User: The target is an NR LBD domain-containing protein from Caenorhabditis, possibly just one domain of it.

Target sequence: MFAIPAPPVRKQLKPVISKEEYVGMKRKLRSFNNFKRHPRASRPELKVFLMAVELLYSTTDKFRQMPATQNNMDHIRGLIAKSNEFEDILIRVVLRGEKLDDVLKKNYPK

Starting nanobody, numbered sequentially: QVQLQESGGGLVQPGGSLRLSCAASGRTFSDYSMGWFRQAPGKGREFVASINRNGRLTDYTDSVKGRFTISRDNAKNTMYLQMNNLKPEDTATYYCARRGFRLSLDIEERYAHWGQGTQVTVSS

The two are predicted to dock like this:
Amino acid sequence: MFAIPAPPVRKQLKPVISKEEYVGMKRKLRSFNNFKRHPRASRPELKVFLMAVELLYSTTDKFRQMPATQNNMDHIRGLIAKSNEFEDILIRVVLRGEKLDDVLKKNYPK
Amino acid sequence: QVQLQESGGGLVQPGGSLRLSCAASGRTFSDYSMGWFRQAPGKGREFVASINRNGRLTDYTDSVKGRFTISRDNAKNTMYLQMNNLKPEDTATYYCARRGFRLSLDIEERYAHWGQGTQVTVSS
Repeated sequence: MFAIPAPPVRKQLKPVISKEEYVGMKRKLRSFNNFKRHPRASRPELKVFLMAVELLYSTTDKFRQMPATQNNMDHIRGLIAKSNEFEDILIRVVLRGEKLDDVLKKNYPK
Repeated sequence: QVQLQESGGGLVQPGGSLRLSCAASGRTFSDYSMGWFRQAPGKGREFVASINRNGRLTDYTDSVKGRFTISRDNAKNTMYLQMNNLKPEDTATYYCARRGFRLSLDIEERYAHWGQGTQVTVSS
């Protein structure tokens, strides 16, 4: 049972992320913990990607409480976008068995 | 708050082509991967194609590889499905969907937001 504290201040704060995004991100941690149990998810080359995604999920409550200044919006949207990008890479490598180098070449061509 | 609206469906002869569009509301389209699914009468909804946020990682179900091309234009908040060499078995309601936050082995469970669907009918 989790509740967002400080309700009176909530009327003056404009959330950076939508209610839809917040609810989805709260759900994400359970799904992500199950994902990490996949045998290919334990590979050390994936550690940076997994840690970055986990960091975003674990800070979702903080994002909800931040005021919608331009700096906060840019920062949080950048983190969401990066986490989503890493998830797409992780899905291909862990669930589909593609090679990390091949996926990275496709997603980050030079 | 995201709303998705498909368009471009219709009646086409075998061998024909259609281009489906999916218009998304809101400012966050480019933050998420997108997909196309389809559902024929009396069948479950099946995965057709997906595209990541920058458009560089795509995937297709085997039966459409080489015939369908998924793409997106983030400036227009729109995703597309170019369908070439259409066959009667491609007849279905086509849905666009935005990735949710689940990393399930079940592809459909990874998607949380769905359009209303557009009908594609391939018949002589």

Nothing here is measured: all structures and effects on binding are computed.

The first trial is T28N+D31P, in the binder's CDR1. T28 grazes target E21 and R77, while D31 forms a salt bridge with R77, rests on A81 and hydrogen-bonds through its backbone to N84. Does this impair binding?

Advisor: No, predicted binding improves, and this becomes the parent. N28 only brushes R77. P31 keeps A81 but gives up the salt bridge, and binder S33 takes over the backbone bond to N84. Proline may steady the loop, though either mutation could be responsible.

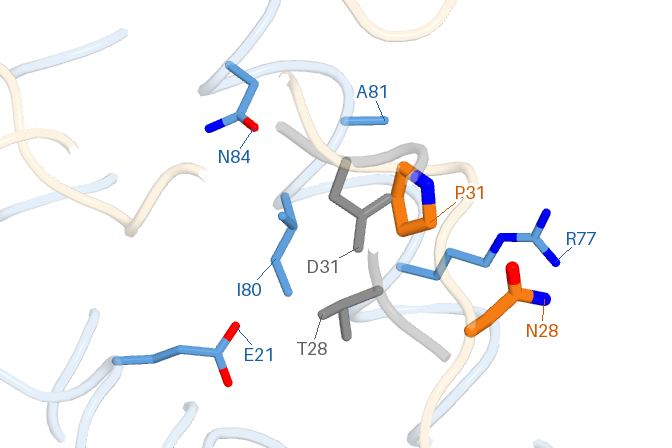
D31P and T28N near target E21, R77, I80, A81 and N84, with old side chains gray, new ones orange and target residues blue. Dashes in these pictures mark polar contacts in a single prediction; some don't hold up in repeat predictions, and the text doesn't count them.

User: Binder P31 sits against target A81. What does P31G do to binding strength?

Advisor: Predicted strength falls sharply. G31 bonds to target N84 through its backbone, but the A81 contact and binder S33's bond to N84 disappear. Glycine probably leaves the loop too flexible.

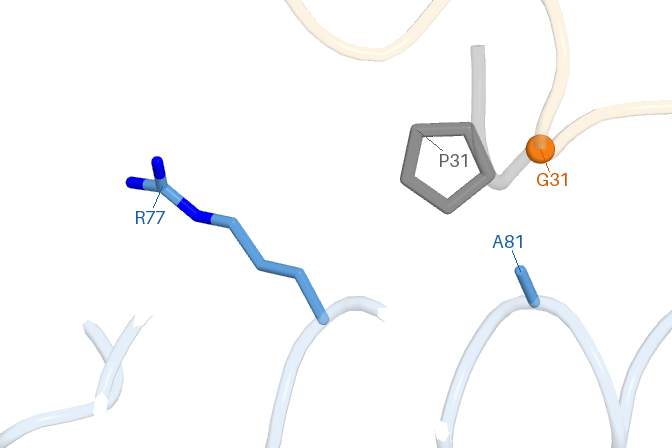
P31G beside target R77 and A81.

User: In CDR3, R102 touches target S31 and A112 has no steady contact. Claim: R102L+A112T binds better than the parent. Agree or disagree?

Advisor: Agree, it is predicted to bind better, and both mutations carry forward. L102 lies against target R27, K28 and S31, T112 skims V23, and binder E109 gains a salt bridge with target R27. Leucine plausibly suits the hydrocarbon stems of these basic residues better than another positive charge does, but its share is not isolated.

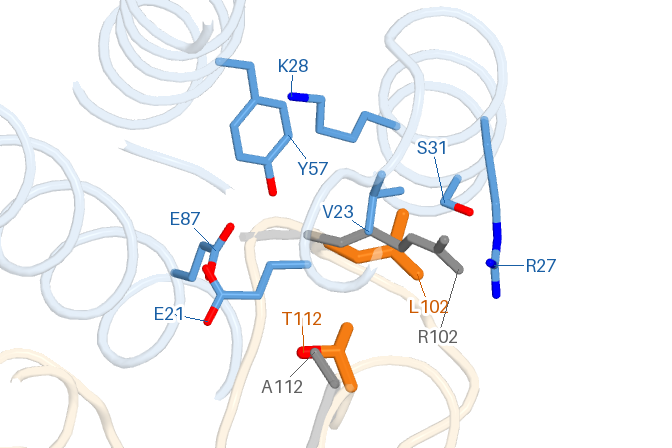
R102L and A112T with target V23, R27, K28 and S31.

User: Binder P31 now touches target I80 and A81. Is P31F likely to be harmful?

Advisor: Yes, the prediction is much worse. F31 reaches target R77 and A81 and bonds to N84, while binder S33 again loses its N84 bond. A larger ring apparently cannot replace proline's hold on the backbone.

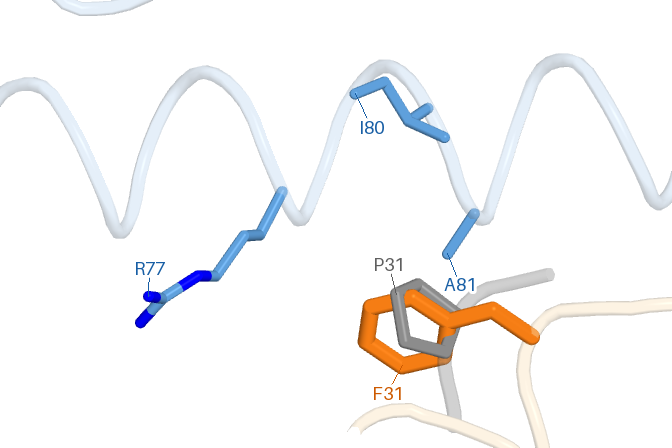
P31F beside target R77, I80 and A81.

User: Binder P31 and CDR2's R53 both lean on target A81. Does P31D+R53Y impair binding?

Advisor: Yes, modelled binding is weaker. D31 recovers its salt bridge with target R77, and Y53 meets E85 and hydrogen-bonds to N107. Losing the I80 contact and binder S33's bond to N84 may outweigh those gains.

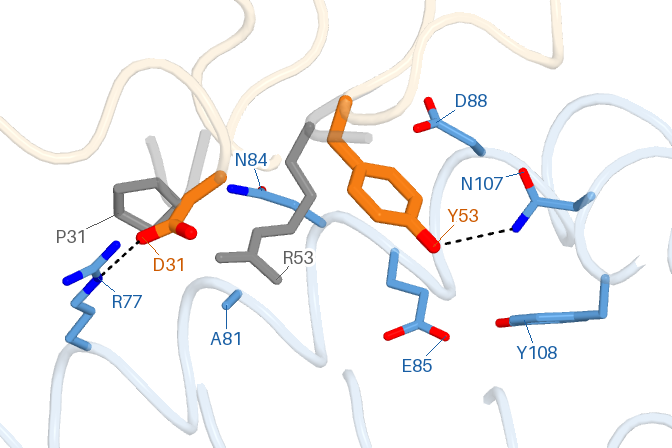
P31D and R53Y with target R77, A81, N84, E85 and N107.

User: In CDR2, L57 nestles among target R92, V103, K106 and N107, and in CDR3, G100 makes a backbone bond to N84. What is the impact of L57T+G100Y?

Advisor: Predicted binding drops steeply, and the complex cannot be placed reliably, so the new contacts are unknown. Threonine may underfill the leucine's site, or tyrosine may not fit where glycine does.

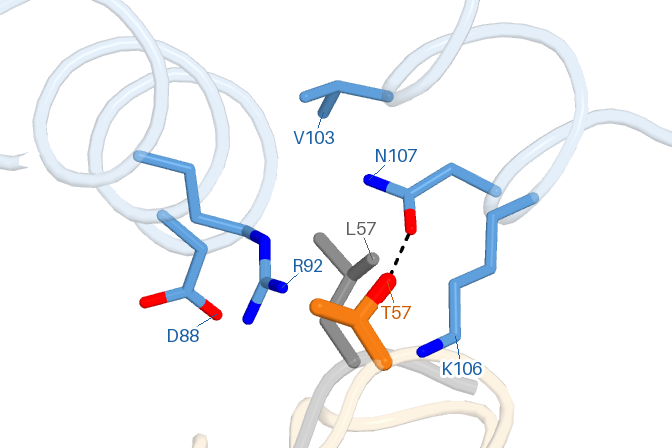
L57T with target R92, V103, K106 and N107.

User: Binder P31 touches target I80 and A81. CDR3's L103 lies among target F32, F35, E87 and I91, its backbone bonded to Y57. Claim: P31Y+L103F beats the parent.

Advisor: Disagree; it is predicted to bind far worse. Y31 touches target R77 and A81, and F103 adds S31 and Y57 to the leucine's neighbours. Yet binder S33 loses its N84 bond and L102 leaves target R27 and S31. Removing proline could suffice to explain the result.

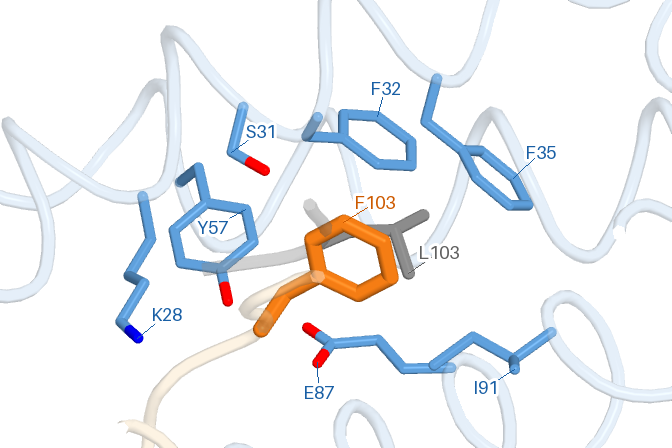
L103F among target S31, F32, F35, Y57, E87 and I91.

User: Binder N28 now hydrogen-bonds to target E21, and R56 in CDR2 lies along K106, N107 and P109. Is N28S+R56L likely to hurt?

Advisor: Yes, a large loss is predicted. S28 makes no lasting contact, and L56 keeps target N107 and P109 but not K106. Both replacements are shorter, so lost reach may be the cause.

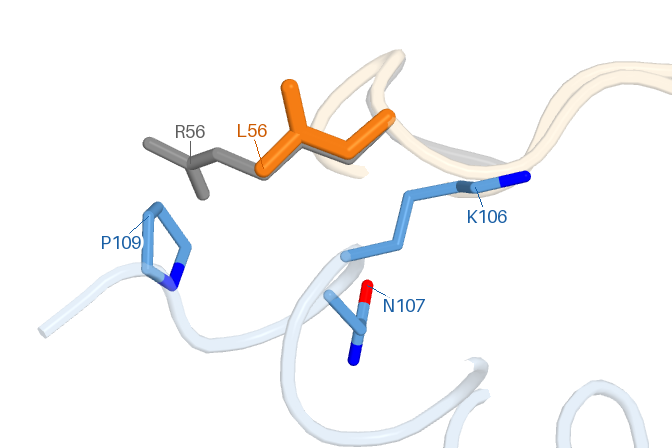
R56L beside target K106, N107 and P109.

User: Binder P31 rests on target I80 and A81, and CDR3's E109 pairs with target R27. Does P31G+E109D impair binding?

Advisor: Yes, severely in the prediction. G31 hardly meets target N84, and D109 loses the salt bridge, just grazing K28. Aspartate may be too short, but P31G was already very costly alone.

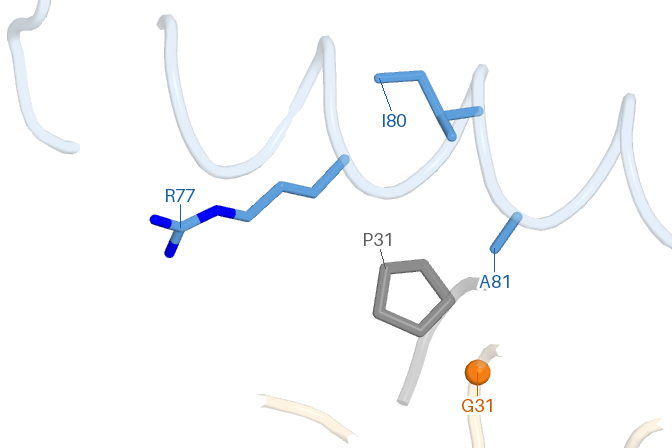
P31G with target R77, I80 and A81.

User: Binder R53 touches target A81. How does R53Y alone affect binding strength?

Advisor: Computed strength decreases. Y53 moves onto target E85, and binder R56 loses K106. Arginine's charge may suit the area around acidic E85, even though the parent has no salt bridge there.

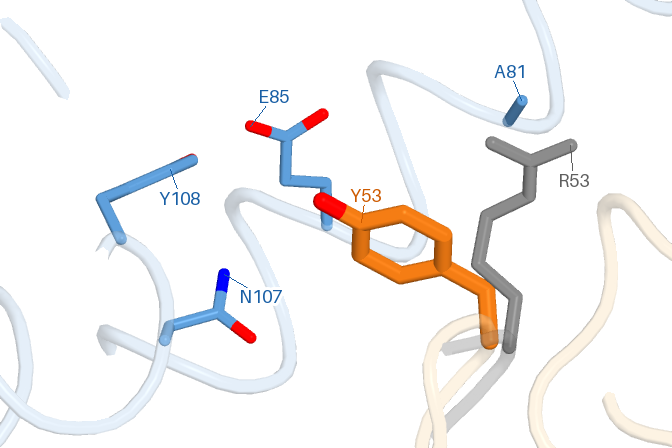
R53Y near target A81, E85, N107 and Y108.

User: In CDR2, D59 forms a salt bridge with target R96, while binder L103 sits among F32, F35, E87 and I91. Claim: D59G+L103V is the better binder.

Advisor: Disagree; predicted binding is much weaker. G59 scarcely reaches target R92 and R96, and V103 loses I91 and the backbone bond to Y57. Both the missing charge pair and the reduced hydrophobic contact could contribute.

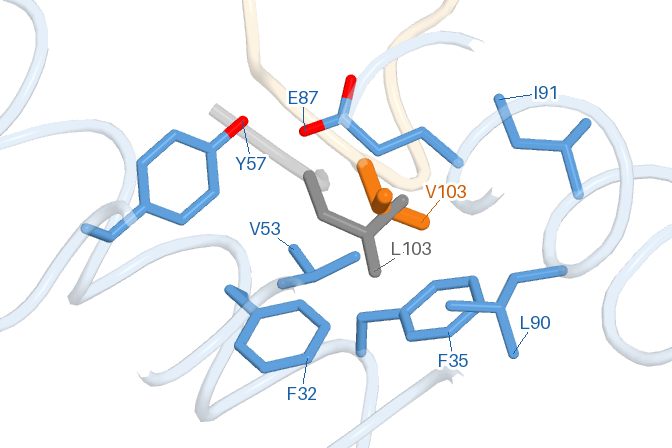
L103V among target F32, F35, Y57, E87 and I91.

User: CDR3's F101 contacts target I17, K28, T60 and I80, and binder L103 occupies its site by F32, F35 and I91. Is F101I+L103Y likely to be harmful?

Advisor: Yes, it is predicted to be very harmful, and the binder shifts position. I101 touches only target K28 and S31. Y103 bonds to S31 through its backbone and lies on F35 and L95. Branched isoleucine or the larger, more polar tyrosine may fit poorly, dislodging the loop.

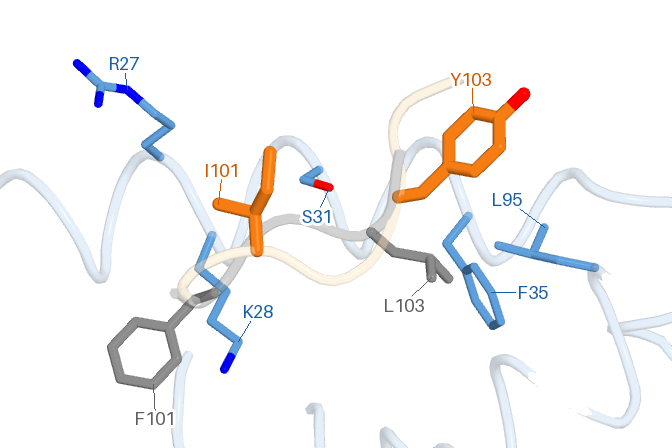
L103Y and F101I near target R27, K28, S31, F35 and L95, with the old binder laid onto the new pose.

User: Binder R53 leans on target A81. Does R53L impair binding?

Advisor: Yes, modelled binding suffers greatly. L53 still touches A81, so that contact does not explain it. Farther away, binder F101 loses target I17 and E109 loses its bridge to R27. As with tyrosine, removing the positive charge may matter.

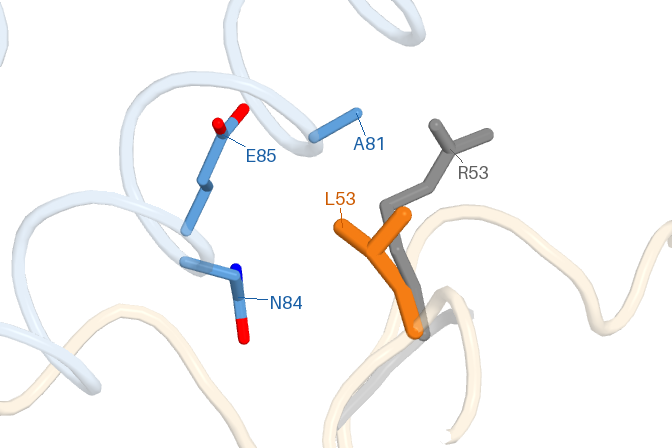
R53L beside target A81, N84 and E85.

User: Binder N28 bonds to target E21, and P31 touches I80 and A81. What is the impact of N28T+P31D, which restores the starting residues?

Advisor: Predicted binding strength decreases. T28 rests on target R77 without the E21 bond, and D31 keeps only A81, forming no salt bridge. This fits a preference for proline, although both positions change.

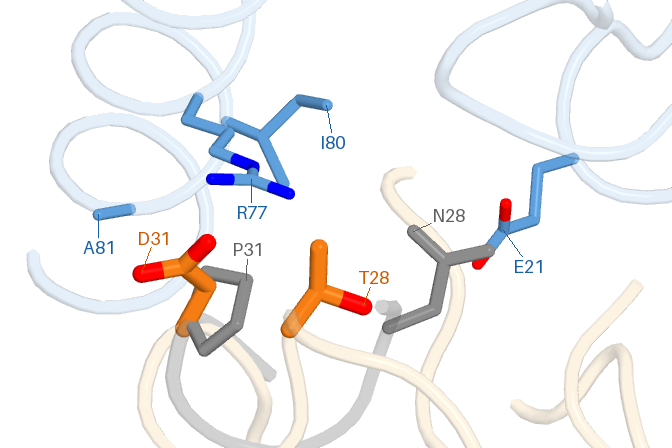
P31D and N28T with target E21, R77, I80 and A81.

User: CDR1's Y32 touches target I80, and binder L103 contacts F32, F35, E87 and I91. Claim: Y32F+L103F improves on the parent.

Advisor: Disagree; it is expected to bind far worse, and the pose moves. Binder F32 now touches target R77, F103 again adds S31 and Y57, and binder P31 and R53 both leave A81. Extra bulk at 103 or the missing hydroxyl at 32 may disturb the seating.

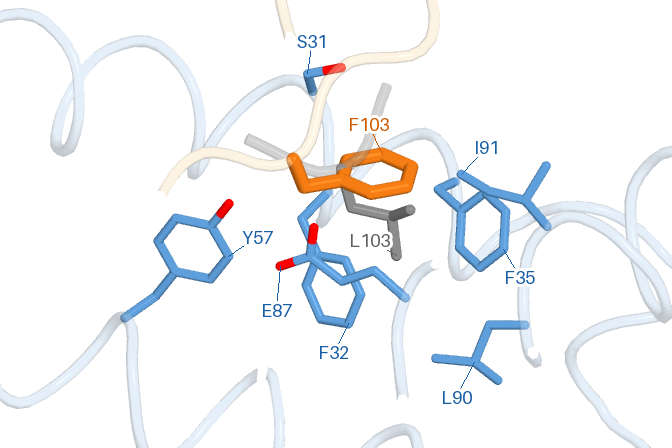
L103F with target S31, F32, F35, Y57, E87 and I91.

User: Binder F101 touches target I17, K28, T60 and I80. Is F101M likely to be harmful?

Advisor: No, it is predicted to help, and it becomes the parent. M101 keeps target T60 and I80 and trades I17 and K28 for Y57 and S83. Binder N28 gains a hydrogen bond to target R77, and E109 one to S31. A flexible, unbranched chain probably settles between these helices better than phenylalanine or isoleucine.

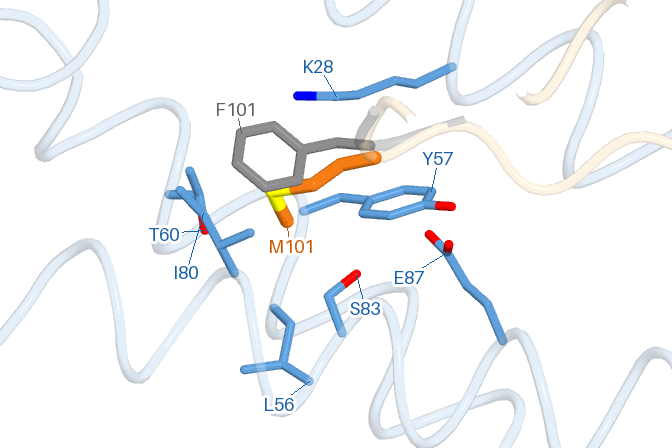
F101M among target K28, Y57, T60, I80 and S83.

User: Binder L102 lies on target V23, R27 and K28 with a backbone bond to E87. L103 has its hydrophobic site and a backbone bond to Y57. Does L102P+L103P impair binding?

Advisor: Yes, the predicted loss is large. P102 touches target K28 and S31, and P103 keeps F35, E87 and I91, but both backbone bonds vanish. Proline has no amide hydrogen to donate, and two in a row probably distort the loop.

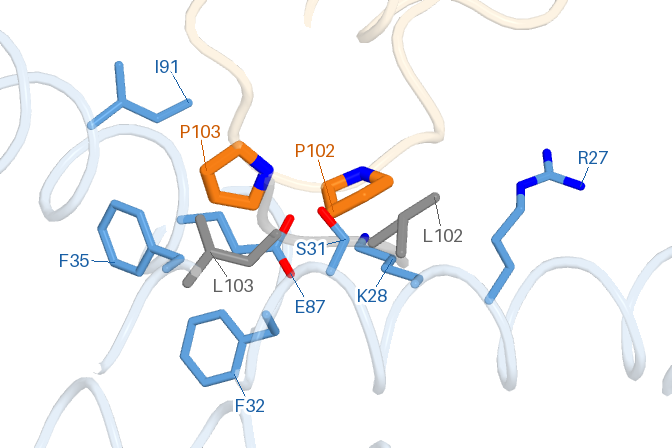
L103P and L102P with target R27, K28, S31, F32, F35, E87 and I91.

User: Binder N28 now hydrogen-bonds to target R77 and the backbone of V16. How does N28T affect binding strength?

Advisor: Predicted strength is essentially unchanged, and the parent stays. T28 only skims target M73 and R77, so those hydrogen bonds seem to add little. That suggests proline supplied the first trial's gain.

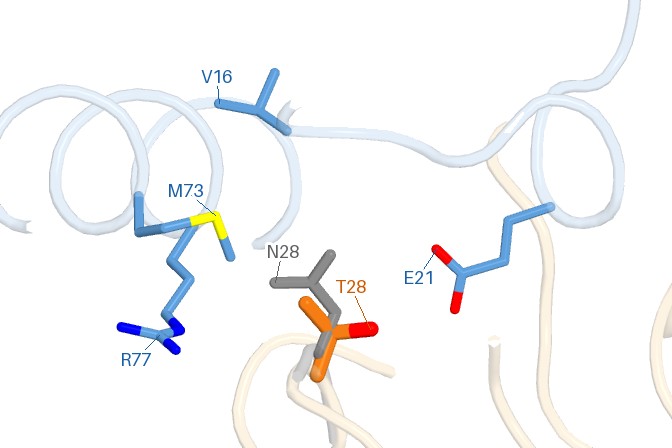
N28T near target V16, E21, M73 and R77.

User: Which design is best overall, and what does this target want?

Advisor: The best carries T28N+D31P+F101M+R102L+A112T. It is predicted to bind far better than the start, with a confidently modelled interface.

Final sequence: QVQLQESGGGLVQPGGSLRLSCAASGRNFSPYSMGWFRQAPGKGREFVASINRNGRLTDYTDSVKGRFTISRDNAKNTMYLQMNNLKPEDTATYYCARRGMLLSLDIEERYTHWGQGTQVTVSS

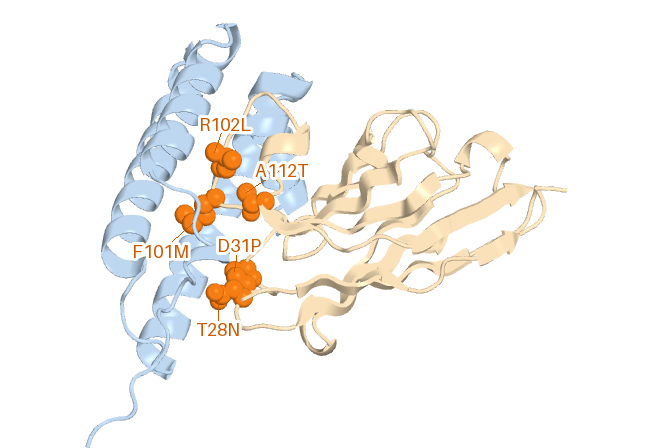
The final complex, with the target pale blue, the binder pale orange and side chains that differ from the start as orange spheres.

The predictions favor nonpolar, moderately sized side chains in CDR3: methionine at binder 101 against target Y57, T60, I80 and S83, leucine at 102 along V23, R27 and K28, and leucine at 103 against F32, F35 and I91. Only the methionine was tested alone. In CDR1 they favor proline at 31 over target I80 and A81, with binder S33 bonded to N84, while 28 accepts asparagine or threonine.

They also favor keeping arginine at binder 53. With less certainty, they support keeping binder R56 and L57 against target K106 and N107, and the salt bridges from binder D59 to target R96 and binder E109 to target R27. Binder R99 pairs with target E87 and D88 but was never varied.

The predictions disfavor glycine, aspartate or aromatics at binder 31, tyrosine or leucine at 53, and prolines at 102 and 103 together. Every design replacing L103 also fares far worse, though always with a second mutation. Added contacts alone do not signal improvement here; preserving the shape of the loops appears to matter more.